# A nanobody against a HicB-like antitoxin

The target was a HicB-like antitoxin of toxin-antitoxin system domain-containing protein from Providencia.

Target sequence: MFTYPVKLEKDKATGMYVASCRDLPLMNSVGDSIQCTLQESIHGLVTAVSIEIDEGRTIPSGSKIKNGEYAIPLPEWVATKASLHNAMIESGLQNTE

Starting nanobody, numbered sequentially along the chain: QVQLVESGGGLVQPGGSLRLSCVASGFTVRYYIMNWFRQAPGKEREFVAGVAPGSSYTYYADSVKGRFTVSRDDAKNTVYLQMNSLKPEDTGVYYCKRLGYIGEPDLWGQGTQVTVSS

Folding the sequences together gives this model.
């Protein structure tokens, strides 16, 4: 399941909210309000997943939500790409490692 | 290794313009939140402008809104700060910063001096 726990923290230096995801270390997004940052988090998740695919790494399932986290799903087309990518890795069809 | 190198600073008269560049090596700026900070003599480093990863979302300190524009050229792996209508209070060392991902430290450039004076 590609729904991820997203955590928002306020950055004192900038006054903006910064979002991160403990399952996808390369995910960041930023916004001037909680709502704006959550909207931008979809873009941040898509970018992080795209990087992991490009690097040939398995896309992890989303972890169980903890207090203070937001559950953000991947867009359907990205989730499909992630599933196909993972299936290719798991089947050993990764070509030239 | 990974590094950020700022350039484009200098001496300029009030009302003038400068364009700062921040060239990245060892990583792709496209995937990071990139910020500009500045530090005047005897003061703490303060936020100036930022640009989100993989998007056109930009944000600014109130003191520079409408005068400064941050941008990114992914093909050149470079972040820019266009500074217009410069004032003496804009004087300081300008630093480019890459905001680290989880488990990754923030990365700072060496800085470039901007002096706004008659």
């Amino acid at each position: 399941m590609f729904t991820y726990p997203v955590k928002l923290e306020k950055d004192k230096a900038t006054g903006m909210y910064v979002a991160s995801c403990r399952d996808l270390p390369l995910m960041n997004s930023v916004g001037d309000s909680i709502q704006c940052t959550l909207q931008e988090s979809i873009h941040g998740l898509v970018t992080a997943v795209s990087i992991e695919i490009d690097e040939g790494r398995t896309i992890p399932s989303g972890s169980k939500i903890k207090n203070g986290e937001y559950a953000i799903p991947l867009p359907e087309w990205v989730a499909t790409k992630a599933s196909l990518h993972n299936a290719m890795i798991e089947s050993g069809l990764q070509n030239t490692e | 290794q990974v590094q950020l190198v700022e350039s484009g600073g200098g001496l300029v008269q009030p009302g003038g313009s400068l364009r700062l560049s921040c060239v990245a090596s060892g990583f792709t700026v496209r995937y990071y939140i990139m910020n500009w900070f500045r530090q005047a003599p005897g003061k703490e480093r303060e936020f100036v402008a930022g640009v989100a990863p993989g998007s056109s979302y930009t944000y600014y300190a109130d003191s520079v809104k409408g005068r400064f524009t941050v941008s990114r050229d992914d093909a050149k792996n470079t972040v820019y700060l266009q500074m217009n209508s410069l004032k003496p209070e804009d004087t300081g060392v300008y630093y480019c910063k890459r905001l680290g991902y989880i488990g990754e430290p923030d990365l700072w450039g060496q800085g470039t001096q901007v002096t706004v004076s008659s």

All structures and binding effects here are model predictions, and experiments might show something different.

## CDR2 and CDR1 at the target's strands and helices

The starting nanobody served as the first template, the best design so far against which each variant was compared. S55A removed the hydroxyl from a CDR2 serine that only grazed target E40. The short version: likely no change in binding. A55 made no steady contact, and the serine apparently had contributed little.

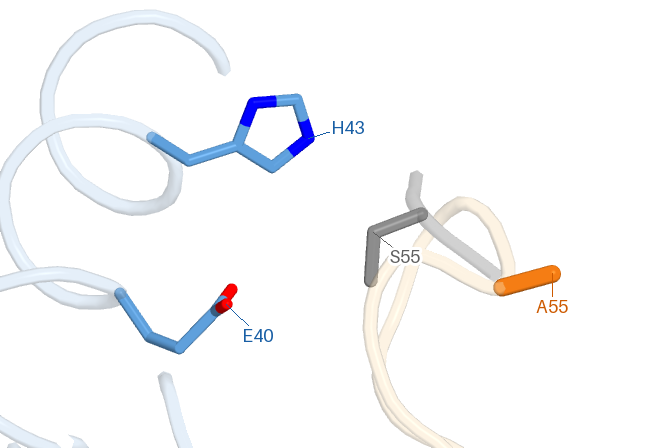
S55A near target E40 and H43, with the old side chain in gray, the new one in orange and target residues in blue. Throughout, dashed lines are the polar contacts of just the one model drawn; the discussion ignores those that don't recur across predictions.

Y59M replaced a CDR2 tyrosine that lay against target M16 and V30. The predicted call was worse binding. The variant had no reliable pose. Methionine is hydrophobic but flexible, and may have been a poor substitute for a flat ring on these strand residues.

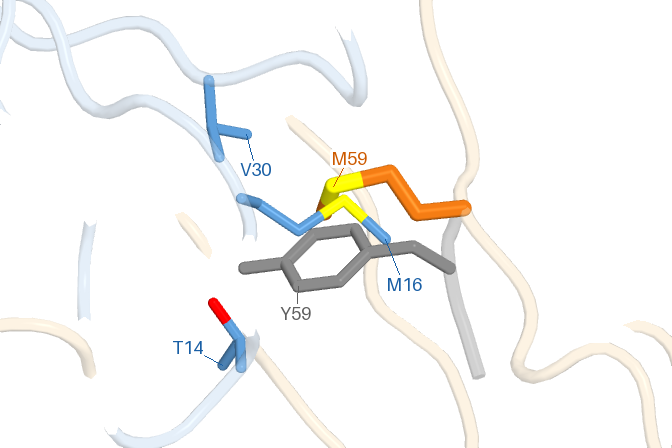
Y59M with target T14, M16 and V30.

Y59W put a larger ring in place of the same tyrosine over target M16 and V30. Of the two, the template was predicted to be the better binder by far. Again the complex could not be modelled with confidence. Taken with Y59M, this suggested that the site needed tyrosine's particular size and shape, beyond mere hydrophobicity or aromaticity.

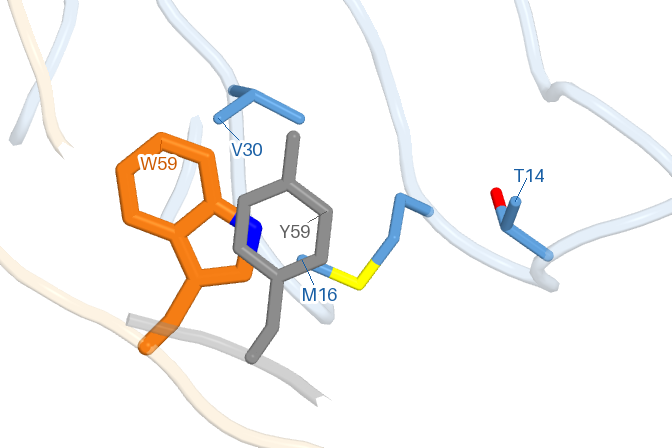
Y59W with target T14, M16 and V30.

I33Y enlarged a CDR1 isoleucine that rested on target N28 and V30. In short, binding was likely much worse. No dependable pose emerged, perhaps because a space suited to a compact, branched side chain could not hold the ring.

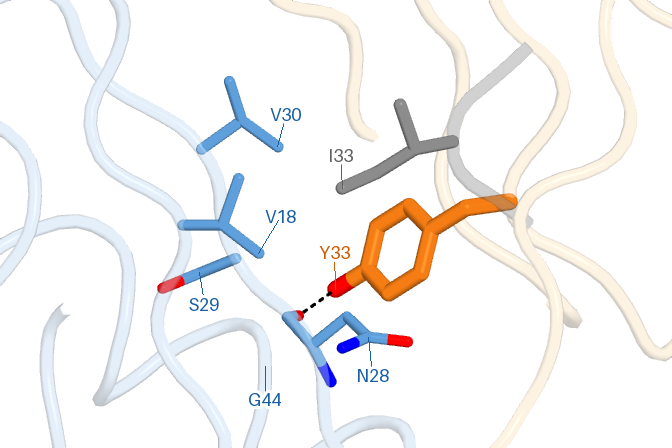
I33Y with target V18, N28, S29, V30 and G44.

S55H returned to the serine at the edge of target E40. The call from the prediction was no real difference. H55 leaned against target H43, but the added contact brought no evident benefit. Position 55 seemed to be a tolerant spot on the rim.

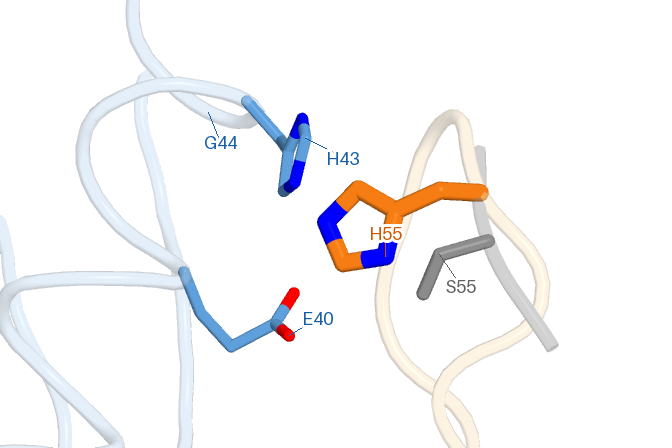
S55H with target E40, H43 and G44.

Y57R replaced a CDR2 tyrosine that contacted target M16, V30, G31 and C36 and hydrogen-bonded to the backbone of target D32. Between template and variant, the prediction strongly favored the template. The variant lacked a trustworthy pose. Despite acidic target residues nearby, arginine probably could not reproduce a ring that covered nonpolar surface while holding a hydroxyl in position.

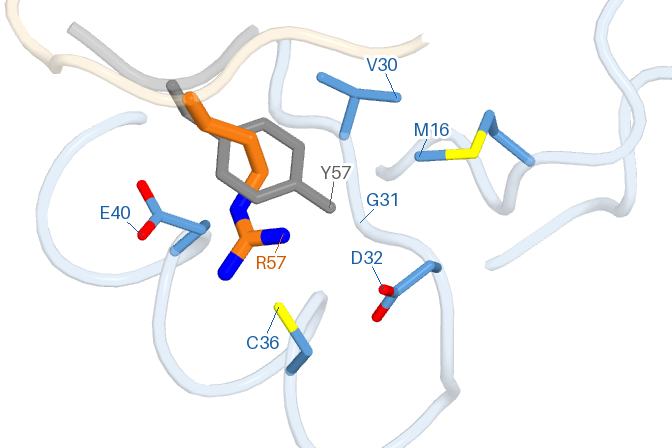
Y57R with target M16, V30, G31, D32, C36 and E40.

N35Y introduced a ring at the end of CDR1, where asparagine had only brushed target T14. The upshot was likely far weaker binding. The model found no convincing pose, possibly because tyrosine crowded the space between the proteins. A lightly contacting residue does not necessarily have room to grow.

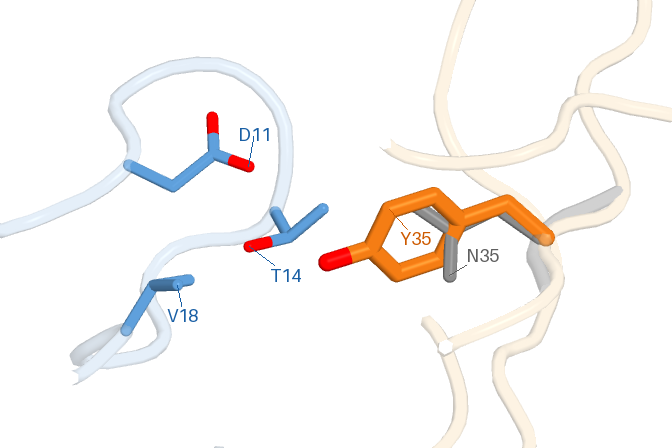
N35Y, laid onto the earlier design's pose, with target D11, T14 and V18.

## CDR3 and the target loop around L26

G100S added a small side chain to a CDR3 glycine that scarcely reached target N28. The computed call was about the same binding. S100 made no lasting contact. Elsewhere, binder I33 reached target S29, and binder S55 hydrogen-bonded to target E40 and met target H43, without a net gain.

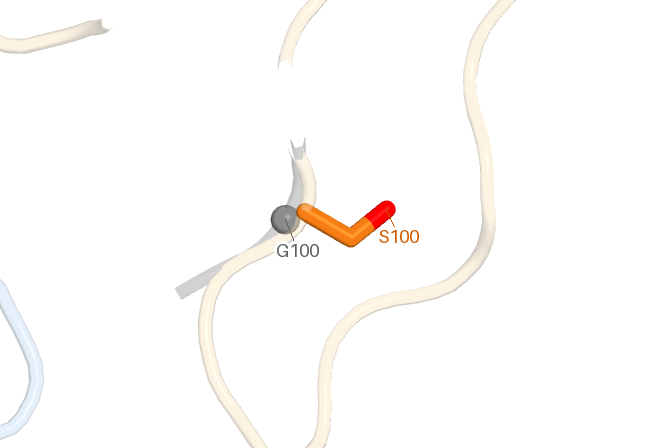
G100S, with no target residue close enough to be drawn.

Y101L changed a CDR3 tyrosine that spread across target P25, L26, M27 and N28 and hydrogen-bonded to the L26 backbone. Of the two, the variant was predicted to bind far better, and it became the template. L101 touched only target L26 and N28, so the contacts alone did not explain the gain. Leucine may have fitted this loop with less strain or less buried polarity.

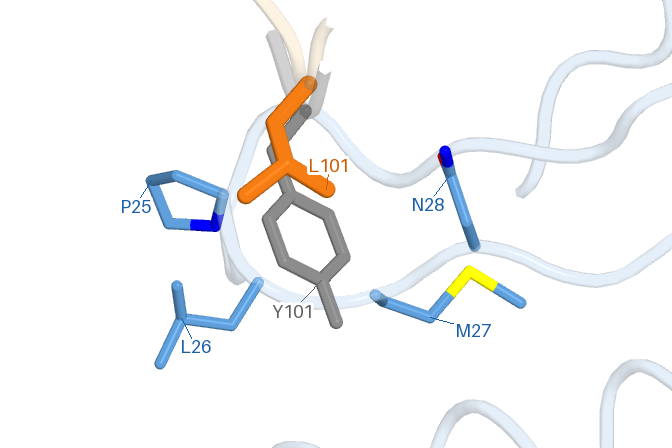
Y101L with target P25, L26, M27 and N28.

## The target's helical flank and the area near T14

G54S altered a CDR2 glycine in faint contact with target T47. The short version was likely better binding, and the mutation was carried forward alongside Y101L. S54 showed no steady target contact in this model, leaving the reason unclear. Serine might have restrained the loop, since it allows fewer backbone conformations than glycine.

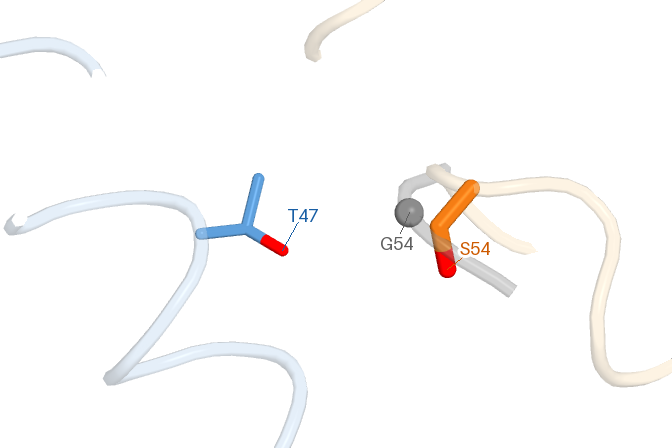
G54S with target T47.

R30I removed a CDR1 arginine that lay against target I51 and formed a salt bridge with target D54. The predicted call was no difference. I30 made no stable contact, while binder P53 settled against target N28. The salt bridge may have been worth little, as is common when water competes for exposed charges.

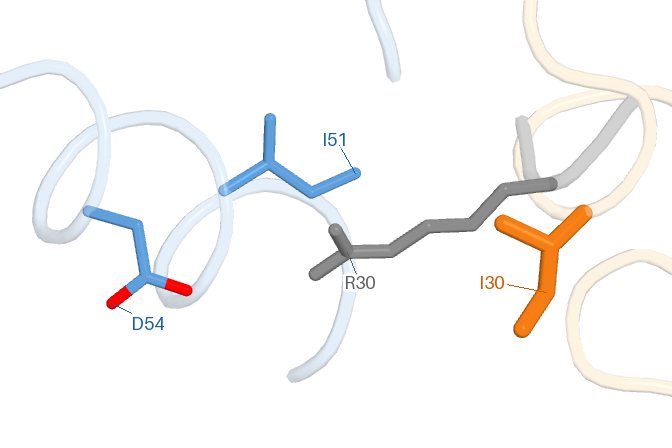
R30I with target I51 and D54.

N35D put a negative charge on the asparagine that skimmed target T14. Neither template nor variant was predicted to be the better binder. D35 sat close to the like-charged target D11 with no apparent penalty. Set beside N35Y, this suggested that size mattered more than charge here.

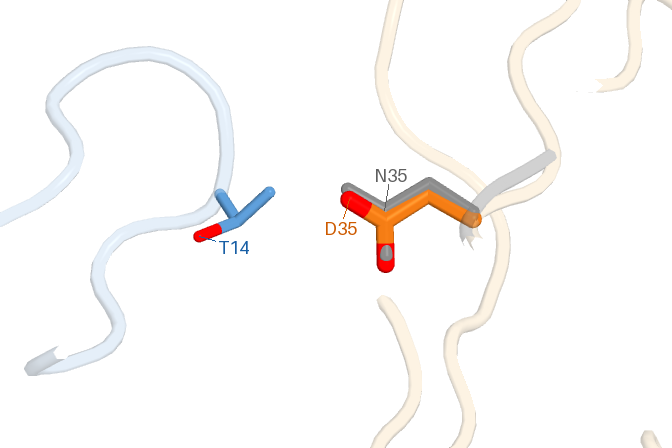
N35D with target T14.

## The loops surrounding target N28

G100Y placed a bulky ring at the glycine that lay just within reach of target N28. In brief, binding was likely far worse. Y100 found no steady partner, binder I102 shifted from target P25 to S20, and binder Y59 picked up target T14. Because serine had been tolerated earlier, the probable cause was bulk displacing CDR3, rather than a strict need for glycine.

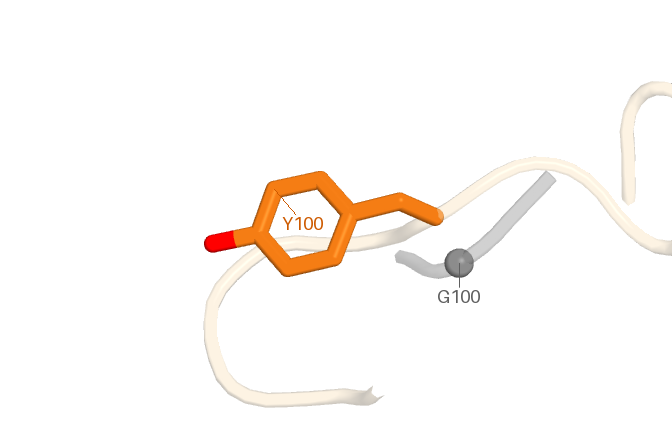
G100Y, with no target residue close enough to be drawn.

I33K put a long, charged side chain in place of the isoleucine on target N28 and V30. The modelled call was much worse binding. K33 kept target N28 but lost V30. Although binder P53 gained contact with target N28, binder F37, L99 and L101 came away from target A13, V18 and N28, respectively. Together with I33Y, this pointed to a snug site needing a compact nonpolar residue.

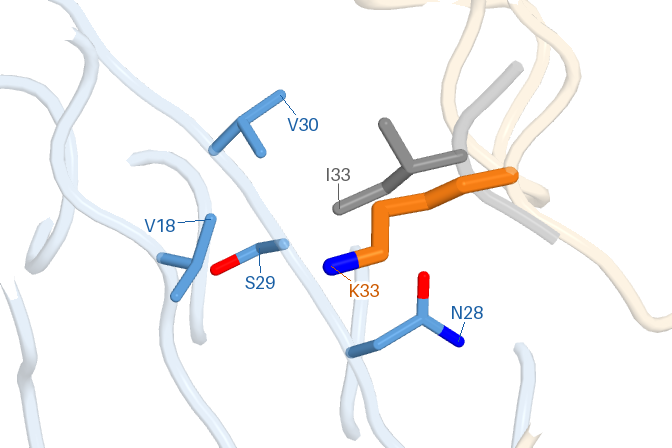
I33K with target V18, N28, S29 and V30.

P53S replaced a CDR2 proline that made only glancing contact with target N28. Of the two, the variant was the better predicted binder, so it became the template, now carrying P53S/G54S/Y101L. S53 hydrogen-bonded to target N28, as did the backbone of binder Y31, while binder L99 lost target V18. A small polar residue probably satisfied the asparagine's amide in a way proline could not.

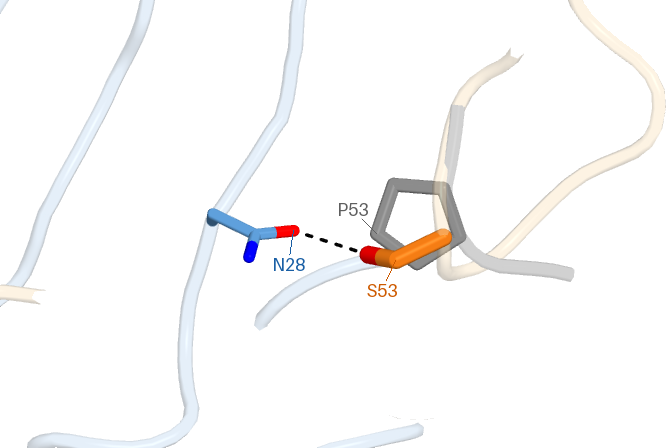
P53S with target N28.

S54Q lengthened a serine that, in this template, nestled against target H43 and T47 and hydrogen-bonded to the backbone of target G44. The short version: likely worse binding. Q54 retained only target T47, and binder Y57 lost target C36. Glutamine was probably too long to sit so near the helix, where a target glycine allowed a short side chain to approach the backbone.

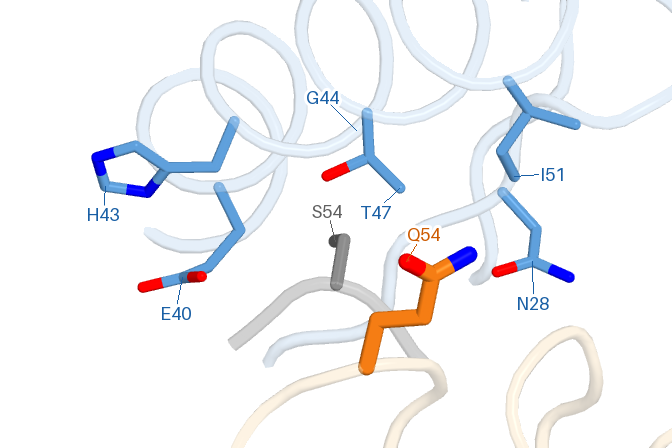
S54Q with target N28, E40, H43, G44, T47 and I51.

Y32N removed a CDR1 ring that hardly touched target N28. The predicted call was weaker binding. N32 was equally peripheral, but contacts moved elsewhere. Binder Y57 lost its hydrogen bond to the target D32 backbone, and binder L101 and I102 left target L26 and R22. Binder A52, Y59 and L99 gained target V30, T14 and V18, respectively. The tyrosine may have been bracing the binding loops.

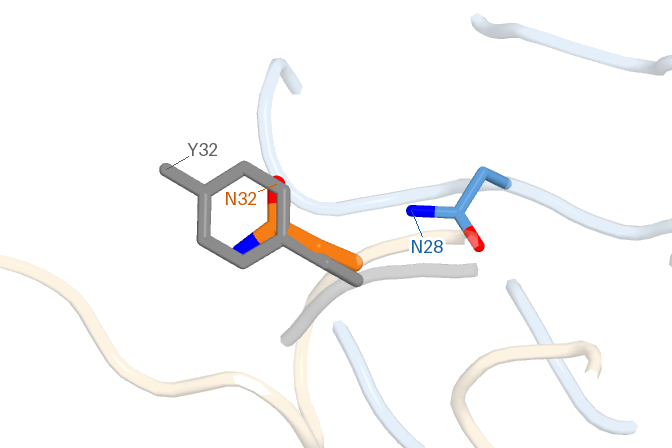
Y32N with target N28.

S53E substituted a longer, acidic residue for the serine hydrogen-bonded to target N28. Of the two, the template was expected to bind far better. E53 merely grazed target N28, S29 and G44, and the hydrogen bonds to N28 from both position 53 and the binder Y31 backbone disappeared. Binder Y59 and L99 gained target T14 and V18, evidently without compensating. The site seemed to favor a short, neutral hydrogen-bonding group.

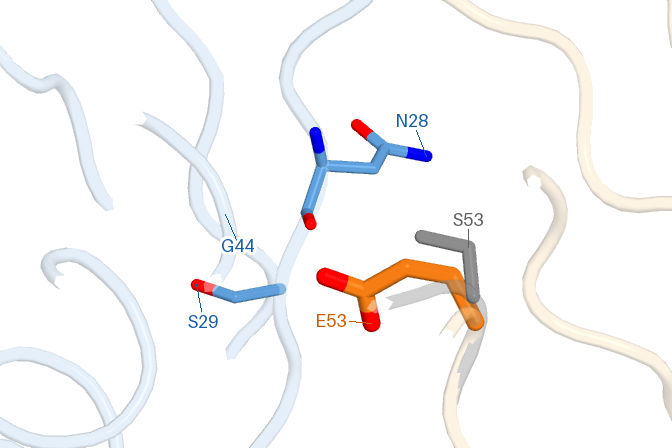
S53E with target N28, S29 and G44.

## The complete interface

The best design overall was P53S/G54S/Y101L. It had a confidently modelled interface and was predicted to bind far better than the starting nanobody.

Final sequence: QVQLVESGGGLVQPGGSLRLSCVASGFTVRYYIMNWFRQAPGKEREFVAGVASSSSYTYYADSVKGRFTVSRDDAKNTVYLQMNSLKPEDTGVYYCKRLGLIGEPDLWGQGTQVTVSS

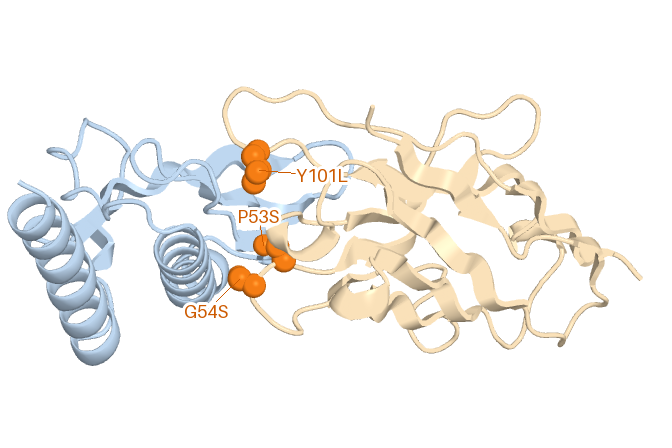
The whole final complex, with the target in pale blue, the binder in pale orange and side chains that differ from the start as orange spheres.

## What this target wants from a binder

The predictions favor nonpolar cover for target M16 and V30. Binder Y57 and Y59 supplied it as tyrosines, with Y57 also hydrogen-bonding to the target D32 backbone, while binder I33 supplied a compact aliphatic side chain across target N28, S29 and V30. Every replacement tried at these positions weakened predicted binding.

Near target N28 and the adjacent helix, the predictions favor serines at binder positions 53 and 54, hydrogen-bonding to target N28 and the G44 backbone. At the target L26 loop, they favor leucine over tyrosine at binder position 101, and they support keeping binder Y32, probably as a brace. Binder Y31 on target N28 and I51, I102 on target R22 and P25, and framework F37 and F47 on target A13 and T14 completed the modelled interface, though none was mutated.

Binder positions 30 and 55 tolerated the changes tried. The predictions argue against bulky rings at binder positions 33, 35 and 100, the longer side chains tried at 53 and 54, and a positive charge in place of I33 or Y57. Throughout, they favor a close fit over additional contacts.